# Side-chain requirements of a minibinder against an Oscillibacter DUF3848 protein

The target, a DUF3848 domain-containing protein from Oscillibacter, or possibly one domain of it: MAWTAVHEKLLEKVNQEMDVYARSMWDLPGHAVFGKADEIAAMGFCCNQLVGHLHDYSMKSVELLLQYEKPLETVCCHWMAEQGVDLEAEFDHVFREWGYEEPESGMDVPGMS

The starting 63-residue minibinder: SRFDREGMSIEELEDLLEIDFGILYRWAENRGEDVDDDEVKEILKEIFDIWEMLNEKLVEEIR

Predicted complex (target, then binder):
Amino acid sequence: MAWTAVHEKLLEKVNQEMDVYARSMWDLPGHAVFGKADEIAAMGFCCNQLVGHLHDYSMKSVELLLQYEKPLETVCCHWMAEQGVDLEAEFDHVFREWGYEEPESGMDVPGMS
Amino acid sequence: SRFDREGMSIEELEDLLEIDFGILYRWAENRGEDVDDDEVKEILKEIFDIWEMLNEKLVEEIR
């Protein structure tokens, strides 16, 4: 798939999100960083995986990721919750399950109130 | 100051990350009793610099 302006915009958003995250970690006192080591590792790994495979994702996934306020954090939280789902081979399928399901017909479930 | 990482492969950069995280995890295991904030900040800066270099290498091939 050819690299598009939408890919560039998402890349910029993900990179900016990572920069903000890195600054926030750097501003912490050292002892607070220790409890976040796994989170830091997950954020960096997810960032590398997204950046490295962004051109392989469907345009639907790229466009929907771009609509999230924090696409990197969103992917990272799901990745951690799903025990390290493969962000290269399975991303479009997994991302659909994370948030793309259409509401069921008759979604005003009678008992929800 | 920046490391001269221009000749390092993705695998070599990933190996450096593993070393740096190993240090951070060891400090966390010891509750940071033998490390000060400046040492932690130096490791964090190196970790984030390596990730930035990895991202640049990954994007270079697809743009």
């Amino acid at each position: 798939m050819a690299w598009t302006a939408v890919h560039e915009k998402l890349l910029e958003k993900v990179n900016q999100e990572m920069d903000v995250y890195a600054r926030s970690m750097w501003d912490l006192p050292g002892h607070a960083v220790f409890g976040k080591a796994d989170e830091i590792a997950a954020m960096g790994f997810c960032c590398n995986q997204l950046v490295g495979h962004l051109h392989d994702y469907s345009m639907k996934s790229v466009e929907l990721l771009l609509q999230y306020e924090k696409p990197l954090e969103t992917v990272c939280c799901h990745w951690m919750a799903e025990q390290g789902v493969d962000l290269e081979a399975e991303f479009d399928h997994v991302f659909r399950e994370w948030g793309y399901e259409e509401p069921e017909s008759g979604m005003d479930v009678p008992g929800m109130s | 100051s920046r490391f001269d990482r221009e000749g390092m492969s993705i695998e070599e950069l990933e190996d450096l990350l593993e070393i740096d995280f190993g240090i951070l995890y060891r400090w966390a295991e010891n509750r940071g009793e033998d490390v000060d904030d400046d040492e932690v900040k130096e490791i964090l800066k190196e970790i984030f610099d390596i990730w930035e270099m990895l991202n640049e290498k990954l994007v270079e091939e697809i743009r």

The site is mostly helical. The binder's second helix lies against target Val33 to Ala41, while its third runs from target Trp26 and Gly30, past Met18 and Asn48, to Trp3. All structures and outcomes here are computed predictions, untested by experiment. Each variant is compared with the parent sequence, the best design up to that point.

## 1. K41A/L44Q

In the binder's third helix, Lys41 packs against target Trp26, and Leu44 against Trp26 and Val33. The predicted consequence for complex formation is a large loss. No reliable binding geometry emerges, perhaps because both edits withdraw nonpolar surface from around Trp26.

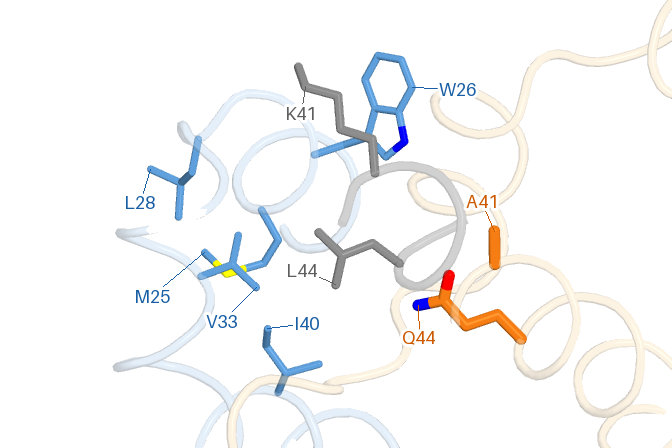
K41A/L44Q overlaid on the parent pose near target Trp26 and Val33, with old side chains gray, new ones orange and target residues blue. These views use one predicted model apiece and draw its polar contacts as dashes; some don't hold up in repeat predictions, and the text doesn't count them.

## 2. L54I/L58Q

Further along that helix, Leu54 touches target Asn48, and Leu58 touches Asn48, Val51 and Gly52. The edits render the modelled binder stickier. Ile54 keeps its contact, while Gln58 rests on Gly52 and hydrogen-bonds to the Asn48 backbone, which plausibly suits this partly polar surface. The pair enters the parent sequence.

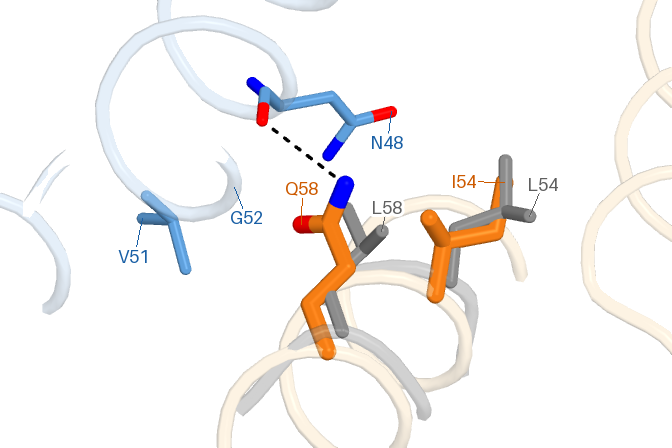
L54I/L58Q beside target Asn48, Val51 and Gly52.

## 3. R31F/F48Y

Binder Arg31, in a loop, grazes target Phe34; third-helix Phe48 packs against target Met18, Tyr21, Ala22 and Met25. The variant is predicted to bind far less avidly than the parent. Phe31 remains peripheral, Tyr48 retains only Ala22, and binder Lys41 loses a hydrogen bond to the Trp26 backbone. The added hydroxyl may fit poorly in this largely nonpolar pocket.

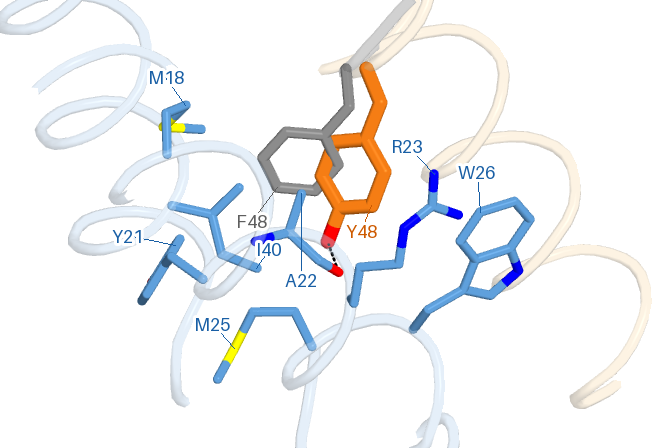
F48Y among target Met18, Tyr21, Ala22 and Met25.

## 4. Y25R/I62K

Second-helix Tyr25 packs on target Ala37 and hydrogen-bonds to Asp38, while Ile62, near the binder's end, contacts target Trp3 and His55. The computed effect on association is a loss. Arg25 forms a salt bridge with Asp38 but leaves Ala37, and Lys62 keeps only His55. The charge pairing apparently cannot repay the lost packing.

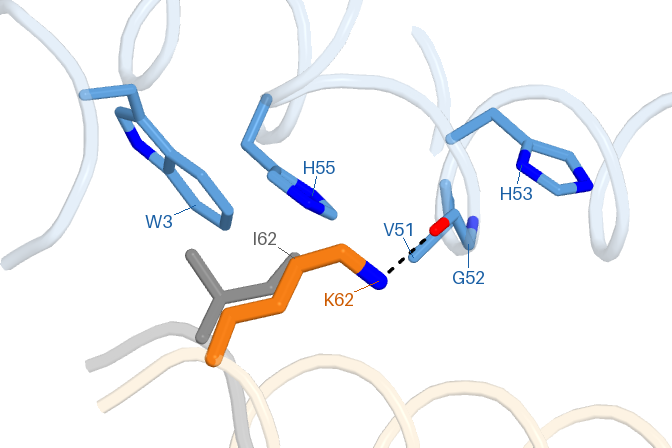
I62K near target Trp3 and His55.

## 5. A28Q/F48Y

Second-helix Ala28 sits against target Phe34, and binder Phe48 fills the pocket between target Met18 and Met25. The modelled binder becomes much less sticky. Gln28 still meets Phe34, but Tyr48 now touches only Ala22 and Trp26. Binder Leu24 and Trp51 also lose packing on target Phe34 and Asn48, respectively. Suspicion again falls on the tyrosine.

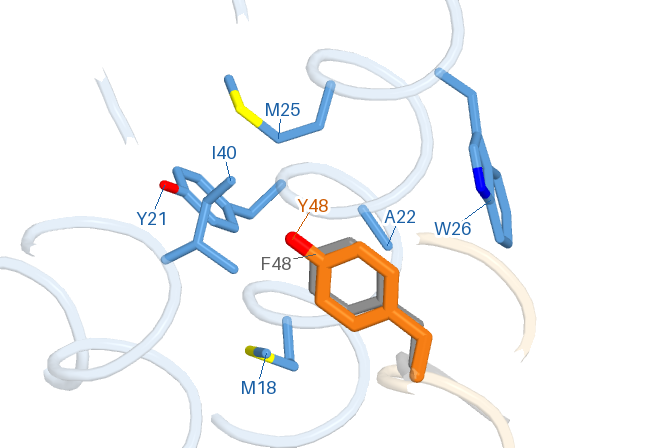
F48Y with target Met18, Ala22, Met25 and Trp26.

## 6. F21L/K41H

Second-helix Phe21 covers target Ile40 and Ala41; binder Lys41 packs on target Trp26 and hydrogen-bonds to its backbone. The variant is expected to bind about as well as the parent, which is retained. Leu21 only brushes Ala41, whereas His41 preserves the Trp26 packing and bonds to the backbones of Trp26 and Leu28. Either both edits are tolerated or their effects cancel.

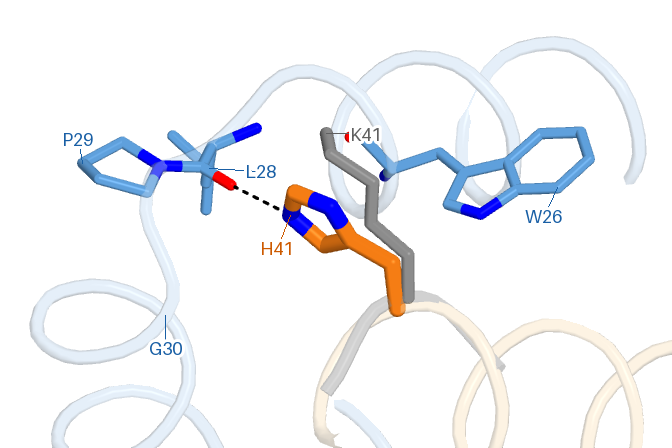
K41H beside target Trp26 and Leu28.

## 7. V40A/I54V

In the third helix, Val40 nestles against target Gly30, Val33 and Phe34, and Ile54 against target Asn48. The prediction for complex formation is a large loss. Ala40 reaches only Gly30 and Val54 scarcely meets Asn48, although binder Lys41 gains a hydrogen bond to the target's Leu28 backbone. Both shortened side chains probably leave gaps.

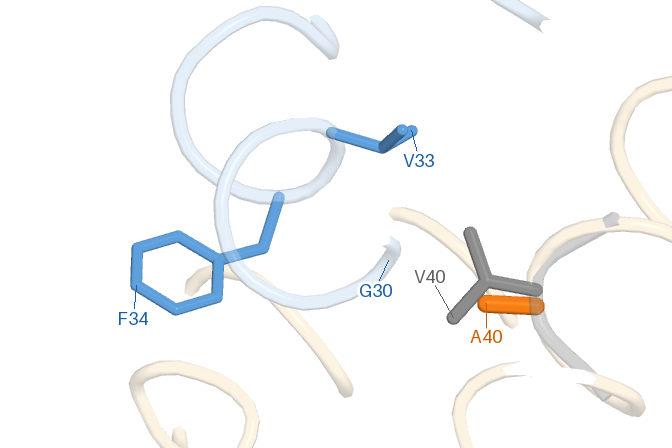
V40A facing target Gly30, Val33 and Phe34.

## 8. G32A/V40L

The binder's loop residue Gly32 lies at the fringe of target Phe34, which binder Val40 contacts along with Gly30 and Val33. The edits make the binder less sticky in the model. Ala32 stays marginal and Leu40 keeps the same partners, so the contacts do not explain the decline.

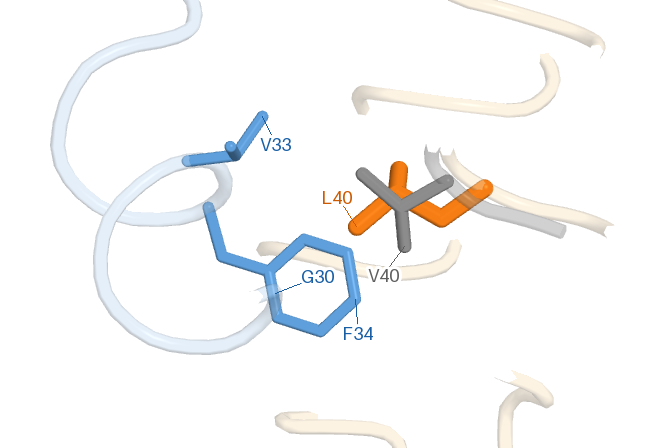
V40L facing target Gly30, Val33 and Phe34.

## 9. K41Q/L44F

Binder Lys41 and Leu44 both lean on target Trp26, with Leu44 also touching Val33. The variant is predicted to bind much less avidly. Gln41 bonds to the target backbone at Met25 and Leu28, and Phe44 packs on Val33, Phe34, Ala37 and Ile40, so neither covers Trp26. Binder Asp37 gains contacts with target Gly30 and His31, but the second helix loses packing on target Ala37 and Ile40, suggesting that the bulky ring crowds it aside.

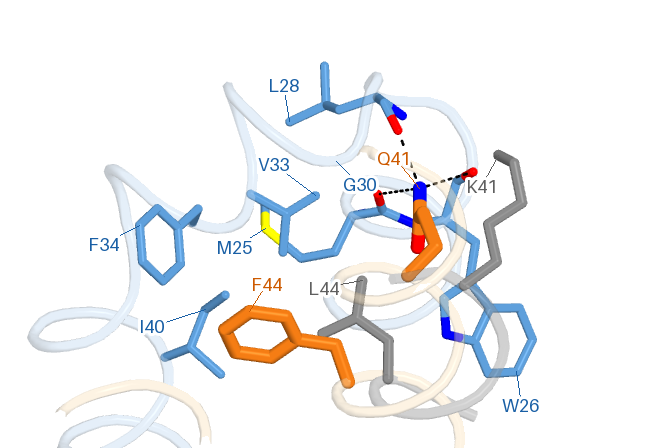
K41Q/L44F around target Trp26, Val33, Phe34 and Ile40.

## 10. L44D/V59L

Binder Leu44 contacts target Trp26 and Val33, and Val59, late in the third helix, contacts target Leu11. The computed consequence for association is a severe loss. The complex cannot be modelled with confidence. Burying a carboxylate among nonpolar groups is the likelier cause, though V59L is not tested alone.

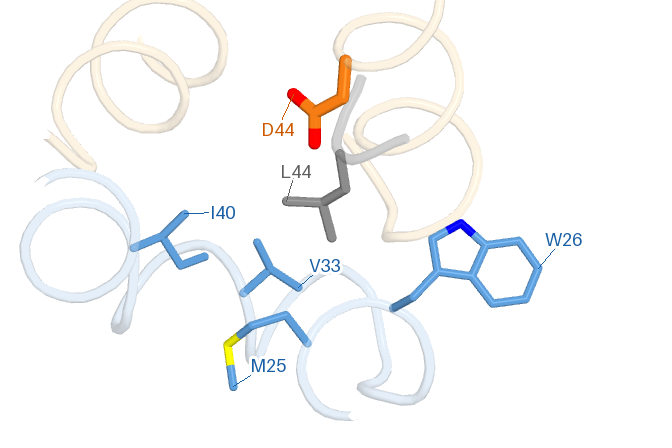
L44D overlaid on the parent pose near target Trp26 and Val33.

## 11. V40I/Q58Y

Binder Val40 touches target Gly30, Val33 and Phe34, while Gln58 bonds to the target's Asn48 backbone and rests on Gly52. The modelled binder is no more or less sticky, and the parent stands. Ile40 adds target His31, and Tyr58 exchanges the hydrogen bond for packing on Asn48 and Val51. Binder Leu44 gains target Ile40 as binder Leu24 loses target Ala37. These trades may roughly balance.

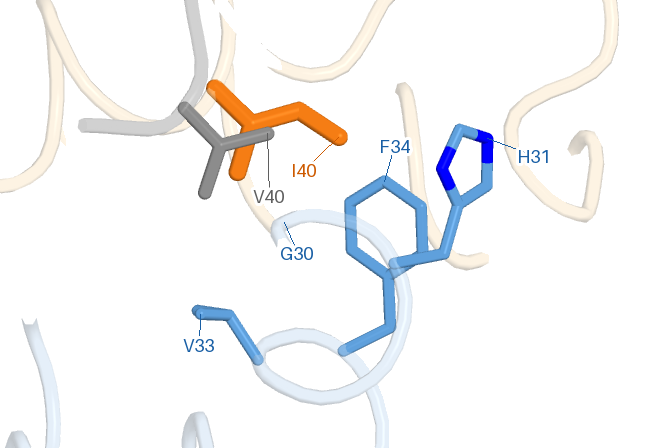
V40I beside target Gly30, His31, Val33 and Phe34.

## 12. Y25R/G32N

Binder Tyr25 engages target Ala37 and Asp38, and binder Gly32 skirts target Phe34. The variant is expected to bind less avidly than the parent. Asn32 remains peripheral, and Arg25 again pairs with Asp38 while abandoning Ala37. An exposed salt bridge may be worth less here than the tyrosine's combined packing and hydrogen bond.

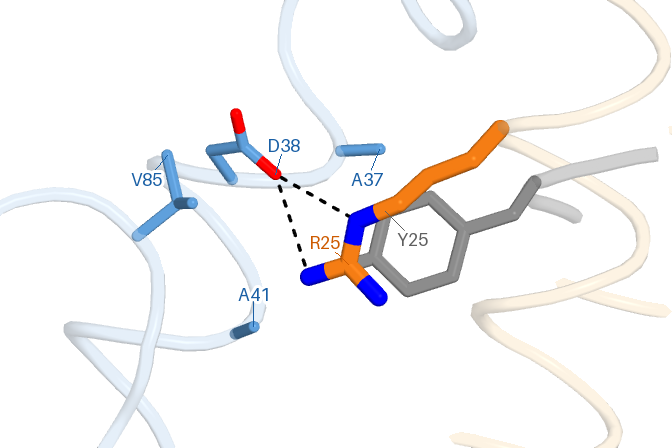
Y25R near target Ala37 and Asp38.

## 13. Y25M/R63Y

Binder Tyr25 packs on target Ala37 and bonds to Asp38; the terminal Arg63 forms a salt bridge with target Glu8. The predicted result for complex formation is a large loss. Met25 keeps only Ala37, and Tyr63 offers Glu8 a neutral hydrogen bond. Binder Gln58 gains packing on target Asn48, but Trp51 loses it, and Ile62 leaves target His55. Weaker pairing with both acidic residues may be responsible.

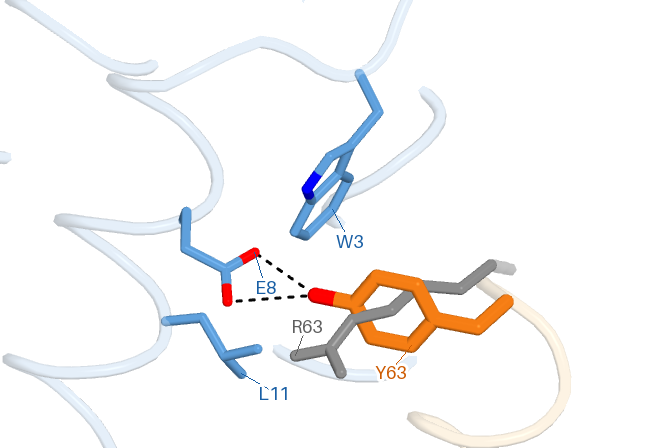
R63Y near target Trp3, Glu8 and Leu11.

## 14. L24Y/W51I

Second-helix Leu24 contacts target Val33, Phe34 and Ala37. Third-helix Trp51 spans target Met18, Ile40, Ala41, Gly44 and Asn48, hydrogen-bonding to the last. The edits render the modelled binder far less sticky. No dependable pose is found: tyrosine may overfill its space, isoleucine may poorly replace a flat ring, or both.

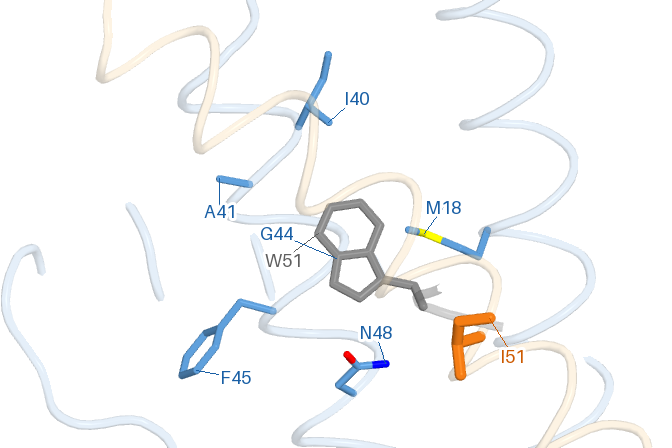
L24Y/W51I overlaid on the parent pose, showing position 51 near target Met18, Gly44 and Asn48.

## 15. D37E/F48Y

Early in the third helix, Asp37 touches target Pro29 and bonds to the Gly30 backbone; binder Phe48 occupies the pocket lined by target Met18 and Met25. The variant is predicted to bind far less avidly. Its placement on the target is uncertain. F48Y has now fared badly with three different partners, which implicates the hydroxyl and leaves D37E unresolved.

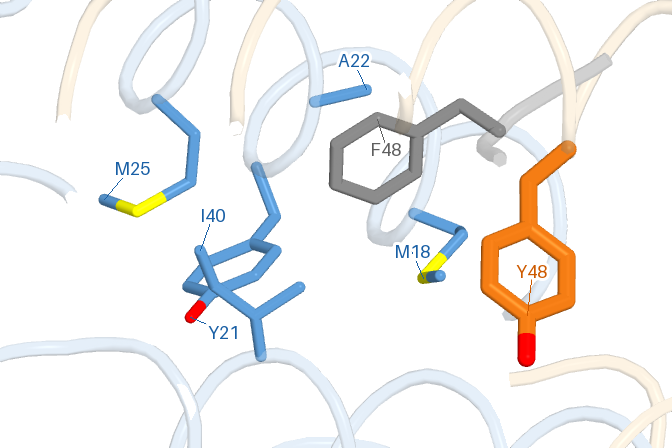
F48Y overlaid on the parent pose among target Met18, Tyr21, Ala22 and Met25.

## 16. G32P/W51F

Binder Gly32 only skims target Phe34, while Trp51 stretches from target Met18 across Gly44 to Asn48. The computed consequence for association is a gain. Pro32 packs on Phe34, and Phe51 lies on Gly44 and Phe45, its backbone bonding to Asn48. Binder Phe48 and Gln58 add packing on target Ile40 and Asn48, respectively. Proline may stiffen the loop, and the smaller ring may let the helix settle, but the contributions cannot be separated. Both edits are kept.

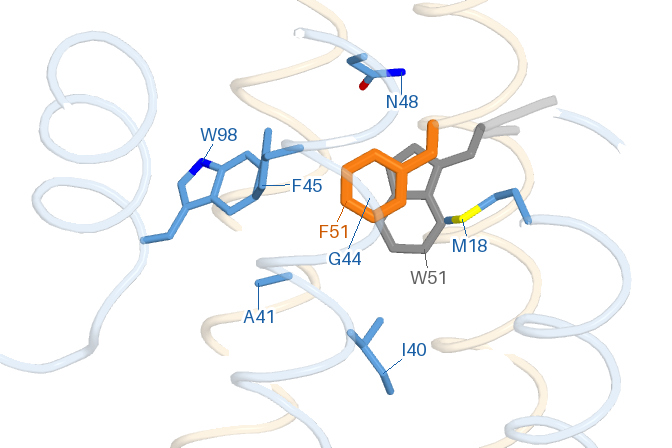
W51F near target Gly44, Phe45 and Asn48.

## What the target wants from a binder

The best design, L54I/L58Q/G32P/W51F, has a confidently modelled interface and is predicted to bind better than the starting sequence: SRFDREGMSIEELEDLLEIDFGILYRWAENRPEDVDDDEVKEILKEIFDIFEMINEKQVEEIR

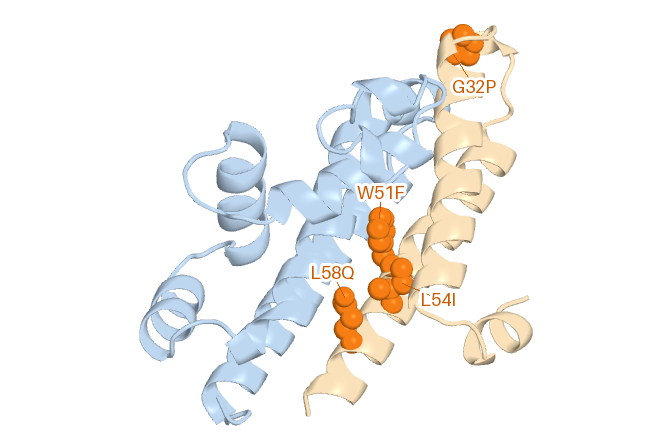
The final complex, with the target pale blue, the binder pale orange and the changed side chains as orange spheres.

Because edits come in pairs, preferences at single positions are inferences. The predictions favor a closely fitted nonpolar core on the binder: Phe48 between target Met18 and Met25, Leu44 on Val33, valine or isoleucine at 40 against Phe34, and an aromatic ring at 51 over Gly44. Leucine at 24 and proline at 32 accompany the best result, as do isoleucine at 54 and glutamine at 58, both beside target Asn48.

Around this core, they favor lysine or histidine at 41 against target Trp26, Tyr25 serving both Ala37 and Asp38, Ile62 on Trp3, and Arg63 paired with Glu8. They disfavor tyrosine at 48 most consistently, along with polar, charged or bulkier residues at 44, shortening at 40 and 54 together, and trading the Tyr25 ring for a salt bridge.